The target is a helix-turn-helix protein from Pedobacter, or possibly one domain of it. The site in question is a surface of helices and their connecting loops, where charged side chains sit among aromatic and aliphatic ones.

Target sequence: MQKKNNQIGKTVSANIRKVREKKNFTQDYLAAKLAISQNAYSKIELGYSKITINRLIEIAIILEVEVRTLLNQGGSK

The binder is an antibody Fv. Its residues are marked HC for the heavy chain and LC for the light chain, and are numbered sequentially along each chain rather than by an antibody convention.

Starting design: VH: EVQLVQSGAEVKKPGESLKISCKGSGYTFTDALIGWVRQMPGKGLEWMGVINPEFSRTRYSPSFQGQVTISADKSISTAYLQWSSLKASDTAMYYCARQEVYNEGRKVDNLIDVWGKGTTVTVSS VL: QSVLTQPPSASGTPGQRVTISCSGSSSNIEKYAIYWYQQLPGTAPKLFIYRNNKRHSGVPDRFSGSKSGTSASLAISGLRSEDEADYYCAAFDSSEAITVFGTGTKVTVL

Predicted complex (target, then binder):
């Protein structure tokens, strides 16, 4: 069974991108702080990579937001 | 004052294990990365890898992947470089260095700004 | 390992201008800031130039950096005997999220 949960992951990935852009962080900055390649980070934002709970927490810390900001669709930030 | 204090010189035999340390002070240890740099006698600087001590996330140069282990204990502001089985070719100076990551607008600046004094490792029969 | 290419040596007499080149690629120098480090014999490297052309605290204004495309340059105007050292460029490489160093240039003051 796959992959209907892809919509939840794509929502989180899109929220990550929107928050990053709003706060004027670059993908390269996030990649450096996570110690991954820029290509690997780009795949996270595009929804091509599974995001573990630990990875999501790390991204939230780097973006200086609460994790729930990245989980919520259409909420204020 | 920001400082990185490295453990003392080591004289070892091939096949022995070794763990050297780098203690940061004068800044919040988890706000920056710690990198490790090798300099073989008479040679240039070689970046070995980096750790984000907040998450214990590591990234290695391909030349060093699987050859060393980088780790950190953020509770004592210390990073480590470790070999499970030393070779004579591991004879070198090893520096730790603080790596600041900045986002200035849309530009990334990943600056190595503070260096330890180095740990000499000599591996000989 | 990926490296940035530098000439192995450069020399000059006191008062001359010495220029050190650093050659990289689109994944490092072209996209990201370049740094320069001075390493005096028997000591750890020290940051001299950051963000292409900014001098670190305490670095004399006779040191200057520049960048164009995939290449960068460190210039020492009014060369002095205390400038005799190894010089390394460095840059972030986004494809692997690593730092790459130049091959190093030994500056000799004649």
């Amino acid at each position: 069974m796959q992959k209907k949960n892809n919509q939840i992951g794509k929502t989180v990935s899109a929220n990550i991108r929107k928050v990053r852009e709003k706060k004027n962080f670059t993908q390269d900055y996030l990649a450096a702080k996570l110690a991954i390649s820029q290509n690997a980070y780009s795949k996270i934002e595009l929804g091509y990579s599974k995001i573990t709970i630990n990875r999501l927490i790390e991204i939230a810390i780097i973006l200086e937001v609460e994790v729930r900001t990245l989980l919520n669709q259409g909420g204020s930030k | 004052e920001v400082q990185l204090v490295q453990s003392g010189a080591e004289v070892k035999k091939p096949g022995e294990s070794l763990k050297i340390s780098c203690k940061g002070s004068g800044y919040t240890f988890t706000d920056a990365l710690i990198g490790w740099v090798r300099q073989m006698p008479g040679k240039g600087l070689e970046w070995m890898g980096v750790i984000n001590p907040e998450f214990s996330r590591t990234r290695y140069s391909p030349s060093f992947q699987g050859q060393v282990t980088i780790s950190a204990d953020k509770s004592i502001s210390t990073a480590y470089l470790q070999w499970s089985s030393l070779k004579a070719s591991d004879t070198a100076m090893y520096y730790c260095a603080r790596q600041e990551v900045y986002n200035e607008g849309r530009k990334v600046d990943n600056l190595i700004d503070v260096w330890g004094k180095g740990t000499t490792v000599t591996v000989s029969s | 390992q990926s490296v940035l290419t530098q000439p192995p040596s450069a020399s000059g007499t006191p008062g001359q201008r010495v220029t050190i080149s650093c050659s990289g690629s689109s994944s490092n120098i072209e996209k990201y800031a370049i740094y320069w480090y001075q390493q005096l014999p028997g000591t750890a490297p020290k940051l001299f130039i950051y963000r292409n052309n900014k001098r670190h605290s305490g670095v004399p204004d006779r040191f200057s950096g520049s960048k164009s495309g995939t290449s960068a340059s460190l210039a020492i105007s009014g060369l002095r005997s205390e400038d005799e050292a190894d010089y390394y460029c460095a840059a972030f490489d986004s494809s692997e999220a690593i730092t790459v160093f130049g091959t190093g240039t030994k500056v000799t003051v004649l």

Plausible as they may seem, all the structures and binding effects here are computed, not measured. Each variant adds one mutation to the running best, which at first is the starting design.

With HC N103T, binding is expected to stay about level with the running best. HC Asn103, in CDR-H3, hydrogen-bonds to the backbone of target Asn24 and rests against target Phe25 and Tyr29. Threonine is also polar, but it is shorter and branches close to the backbone, and it only grazes target Asn24, Thr26 and Tyr29. Losing the hydrogen bond and close packing has little predicted cost, which suggests that they contribute less than their appearance implies. Asparagine stays.

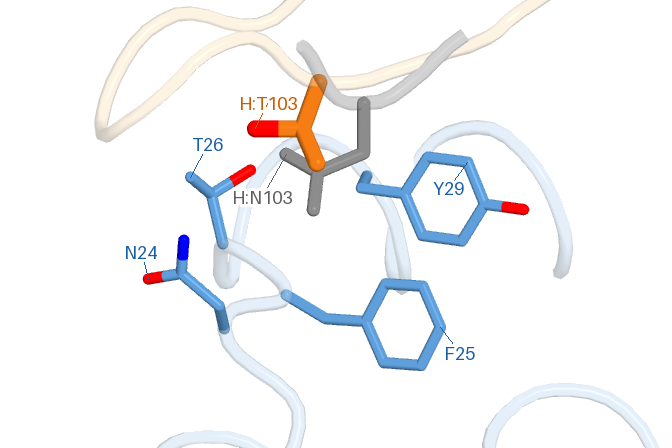
HC N103T beside target Asn24, Phe25, Thr26 and Tyr29, with the old side chain in gray, the new one in orange and target residues in blue. Here and below, any dashes link polar atoms that lie close in one sampled model; the text goes by what most predictions agree on, which may be fewer bonds.

The predicted effect of LC A97F on binding is a large reduction. LC Ala97, in CDR-L3, lightly touches the target loop at Ile36 and Ser37. With phenylalanine there, the antibody cannot be placed reliably on the target, so there are no new contacts to interpret. A reasonable inference is that the space beside this loop admits a methyl group but not a large ring. The mutation is dropped.

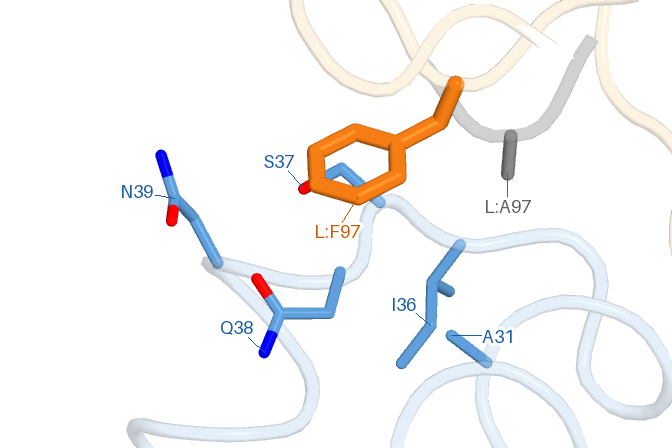
LC A97F laid onto the earlier design's pose, with target Ala31, Ile36, Ser37, Gln38 and Asn39.

Swapping in LC E96I is predicted to make the antibody a stronger binder. At this neighbouring CDR-L3 position, neither glutamate nor isoleucine keeps a consistent contact with the target, so the contacts do not explain the gain. Removing a negative charge or altering the loop's preferred shape could matter, but both ideas are conjecture. The variant becomes the running best.

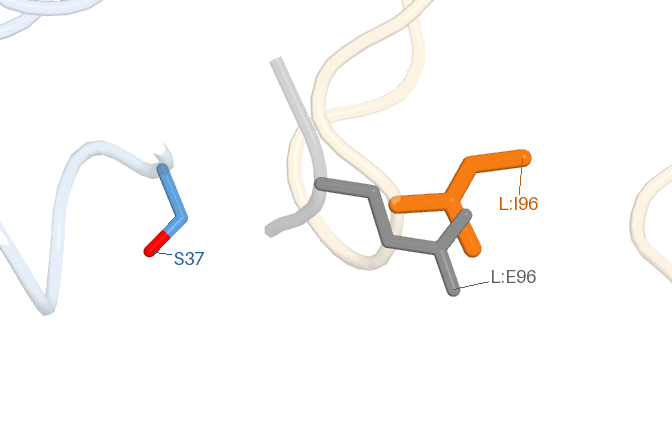
LC E96I, shown with target Ser37.

Once HC V108I is made, the modelled interaction is severely undermined. HC Val108, in CDR-H3, lies against Asp28 and Tyr29 on a target helix. Isoleucine adds just one carbon and keeps valine's branch near the backbone, yet the variant has no dependable binding arrangement. The extra carbon may point in an awkward direction, although there is no reliable structure to confirm it. The mutation is not kept.

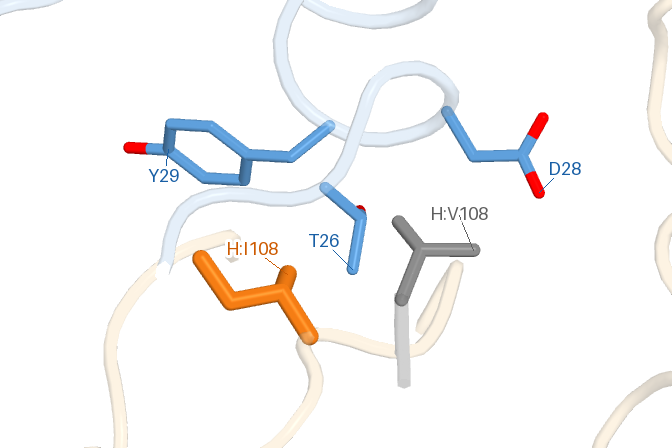
HC V108I laid onto the earlier design's pose, with target Thr26, Asp28 and Tyr29.

For HC F55D, binding is expected to fall far below that of the running best. HC Phe55, in CDR-H2, sets its ring against target Glu58, Ile61 and Ile62, and the aspartate variant yields no trustworthy complex. The likely penalty is twofold: the isoleucines lose a hydrophobic partner, and a negative charge arrives beside a target glutamate. Phenylalanine stays.

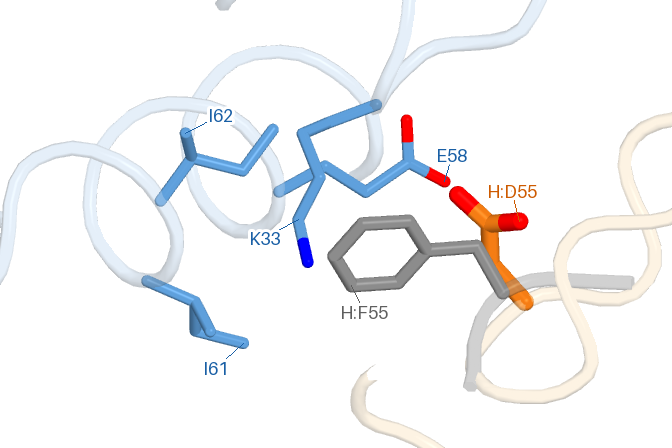
HC F55D laid onto the earlier design's pose, with target Lys33, Glu58, Ile61 and Ile62.

Judged against the running best, the computed effect of HC V108F is an improvement. Phenylalanine keeps valine's contacts with target Asp28 and Tyr29 and also reaches target Ala32, a turn further along the helix. Since isoleucine fares so poorly here, added hydrophobic bulk cannot be the whole explanation. Shape probably matters, as a flat ring on an unbranched stem can lie along a helix in a way isoleucine cannot. The mutation joins LC E96I in the running best.

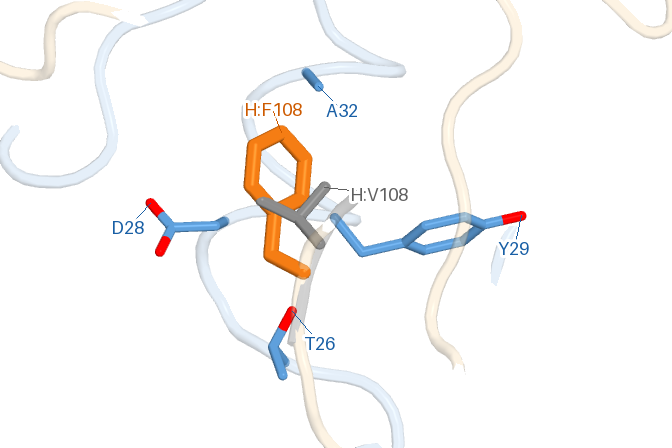
HC V108F beside target Thr26, Asp28, Tyr29 and Ala32.

Introducing HC L33Y is predicted to leave a much weaker binder. HC Leu33, in CDR-H1, only brushes target Ala32 and Lys33, and with tyrosine the antibody finds no convincing placement. A light contact does not necessarily mean there is room to spare. The longer, rigid side chain may crowd this stretch of helix or disturb the antibody's own loops. Leucine is retained.

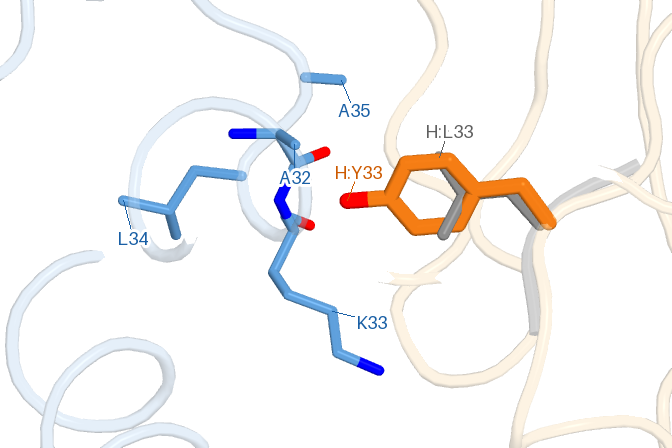
HC L33Y laid onto the earlier design's pose, with target Ala32, Lys33, Leu34 and Ala35.

After HC N103H, the predicted interaction is preserved much as in the running best. In that design, HC Asn103 still lies against target Phe25 and Tyr29, but now hydrogen-bonds to the backbone and side chain of target Thr26. Histidine keeps the aromatic contacts and loses the hydrogen bonds, while elsewhere HC Arg57 gains packing against target Glu58. Taken with the threonine variant, this suggests that the hydrogen bonds at this position are dispensable. The running best is unchanged.

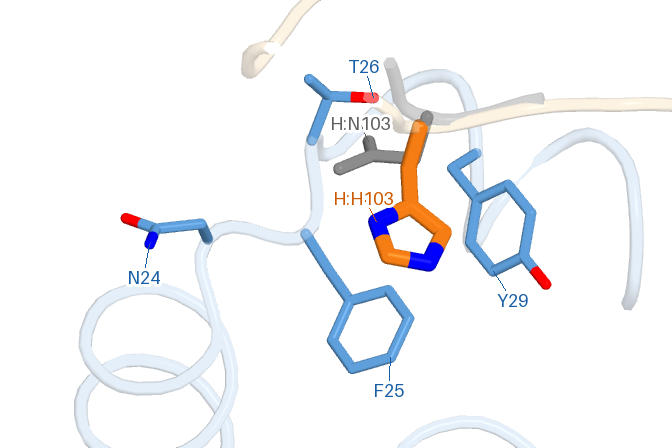
HC N103H beside target Asn24, Phe25, Thr26 and Tyr29.

With HC K107L, binding is expected to decrease sharply. HC Lys107, in CDR-H3, makes only a glancing contact with target Thr26, and the leucine variant has no well-defined position on the target. So slight a contact does not account for so large a loss. The lysine may matter through its charge, or by supporting the loop conformation that presents HC Phe108 next door. The mutation is discarded.

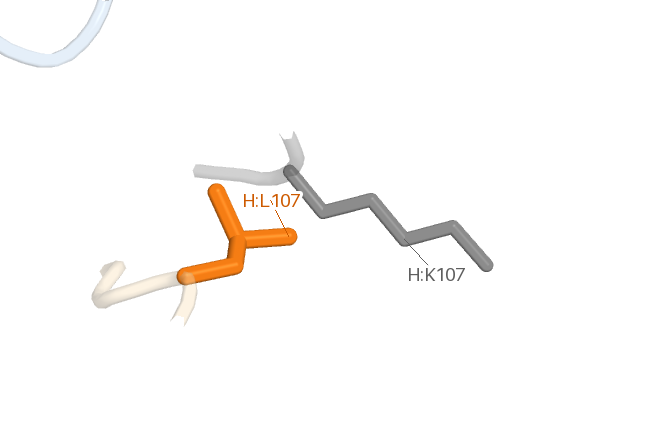
HC K107L laid onto the earlier design's pose, with no target residue close enough to be drawn.

The modelled effect of HC N52D is a large reduction in binding. HC Asn52, in CDR-H2, hydrogen-bonds to the backbone of target Lys33, whereas the aspartate variant gives no reliable complex. The two side chains have almost the same shape, but an amide can donate a hydrogen bond and a carboxylate cannot. If the partner is the backbone carbonyl, aspartate would both break the bond and put a negative charge against an oxygen. Asparagine stays.

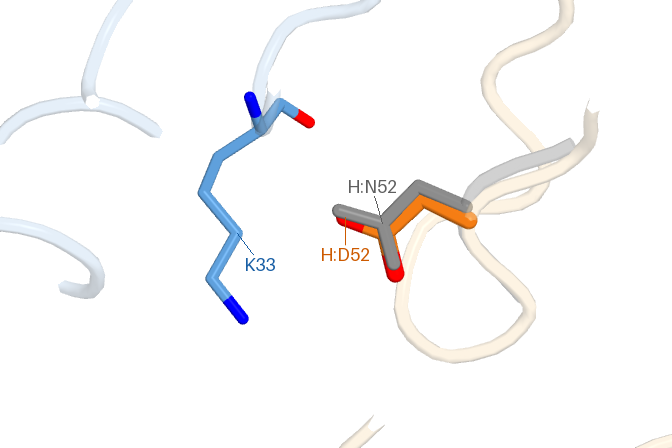
HC N52D laid onto the earlier design's pose, with target Lys33.

Swapping in HC F108H is expected to leave the antibody a weaker binder. Histidine still meets target Asp28 and Tyr29 but no longer packs against target Ala32. In addition, LC Tyr32, in CDR-L1, loses its packing against target Asp28. The predicted loss is clear, though this variant, unlike the isoleucine one, can still be placed on the target. A flat ring thus seems to fit, with the larger, less polar phenylalanine covering the helix better. HC Phe108 is kept.

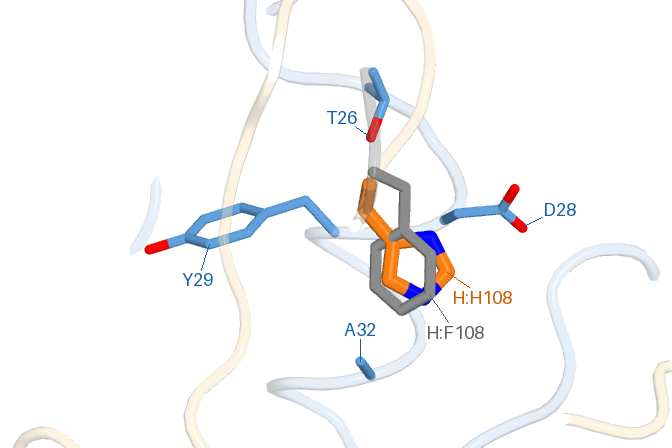
HC F108H beside target Thr26, Asp28, Tyr29 and Ala32.

Once HC E54L is made, the computed interaction is strengthened. Both glutamate and leucine at this CDR-H2 position merely skim target Ile61, so no new contact explains the gain. Leucine may be a better neighbour for that hydrophobic residue, and removing a negative charge may ease repulsion from target Glu58 on the same helix. The mutation is carried forward with LC E96I and HC V108F.

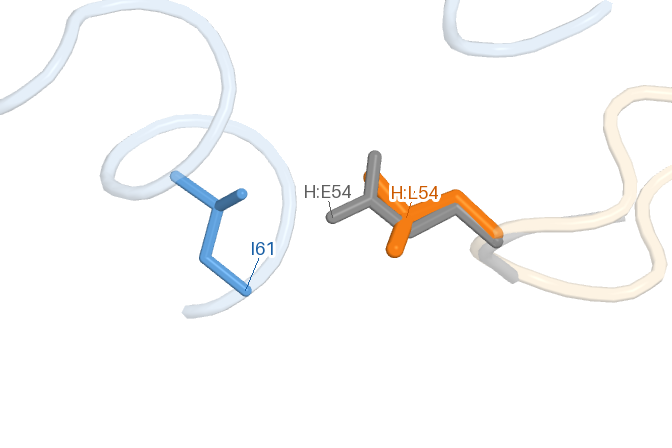
HC E54L beside target Ile61.

For HC Y102K, binding is expected to remain roughly level with the running best. HC Tyr102, in CDR-H3, has only marginal contact with target Tyr29, and the same is true of lysine. That an aromatic ring can give way to a flexible, charged chain suggests that this side chain does little at the interface. With no gain to keep, tyrosine stays.

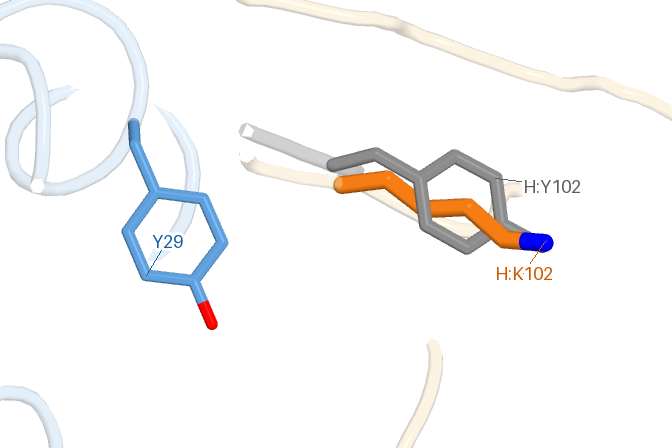
HC Y102K beside target Tyr29.

The predicted effect of HC R57H is essentially neutral. HC Arg57, in CDR-H2, forms a salt bridge with target Glu58 but also sits near the positive charge of target Arg55. Histidine instead hydrogen-bonds to target Glu58 and nestles against both that residue and target Leu34. The lost salt bridge is plausibly offset by these contacts and by relief from the repulsion. The running best keeps arginine.

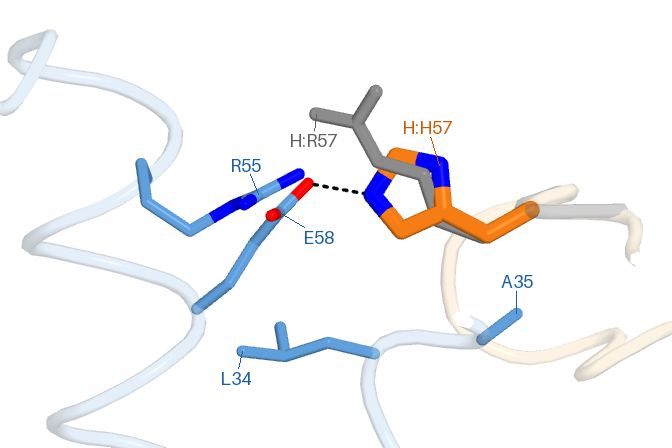
HC R57H beside target Leu34, Ala35, Arg55 and Glu58.

Introducing HC V101P is predicted to give an about equally good binder. HC Val101, in CDR-H3, sits against target Tyr29 and Ala32. Proline keeps both contacts and adds target Lys33, while HC Phe108 gains contact with target Thr26. The extra contacts bring no clear benefit, and either compact, nonpolar residue appears to serve. Valine is retained.

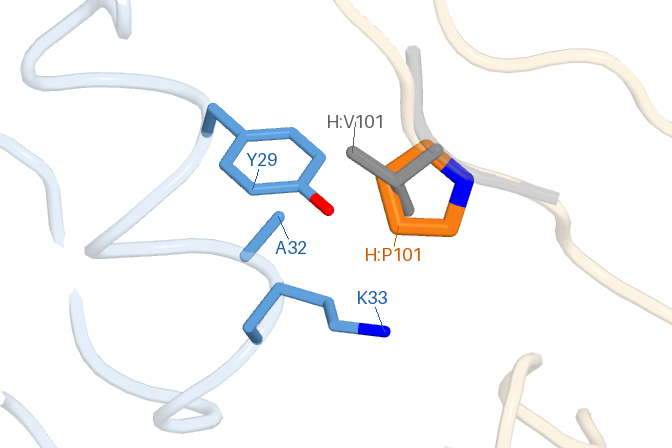
HC V101P beside target Tyr29, Ala32 and Lys33.

The best design overall is HC E54L + HC V108F + LC E96I. It is predicted to bind far better than the starting design, with moderate confidence in the modelled interface.

Final design: VH: EVQLVQSGAEVKKPGESLKISCKGSGYTFTDALIGWVRQMPGKGLEWMGVINPLFSRTRYSPSFQGQVTISADKSISTAYLQWSSLKASDTAMYYCARQEVYNEGRKFDNLIDVWGKGTTVTVSS VL: QSVLTQPPSASGTPGQRVTISCSGSSSNIEKYAIYWYQQLPGTAPKLFIYRNNKRHSGVPDRFSGSKSGTSASLAISGLRSEDEADYYCAAFDSSIAITVFGTGTKVTVL

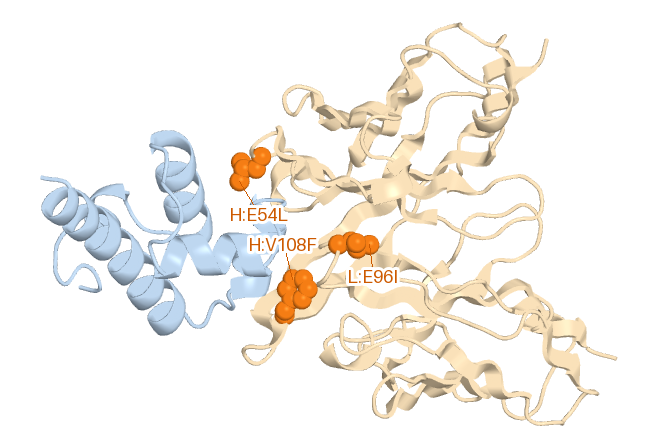
The whole final complex, with the target in pale blue, the binder in pale orange and the side chains that differ from the start as orange spheres.

Against this target, the predictions favor a binder that covers two helical patches with nonpolar side chains. On the patch formed by target Asp28, Tyr29 and Ala32, they favor phenylalanine at HC position 108 and a compact residue, valine or proline, at HC position 101. On the patch formed by target Glu58, Ile61 and Ile62, they favor keeping HC Phe55, with leucine rather than glutamate beside it at HC position 54. Isoleucine is likewise preferred to glutamate at LC position 96, for reasons the contacts do not reveal.

Polar contacts surround this packing. The predictions favor a neutral amide at HC Asn52 to meet the backbone of target Lys33, and accept arginine or histidine at HC position 57 opposite target Glu58. The final model also has hydrogen bonds from the HC Asp31 backbone to target Lys33, from HC Arg106 to target Asn24 and from LC Tyr32 to target Asp28, while HC Arg59 rests on target Ala35, though no variant tests these positions. HC positions 102 and 103 tolerate the replacements tried.

The changes to avoid, on these predictions, are aspartate at HC positions 52 and 55, bulky rings in place of HC Leu33 or LC Ala97, leucine in place of HC Lys107, and isoleucine or, less severely, histidine at HC position 108.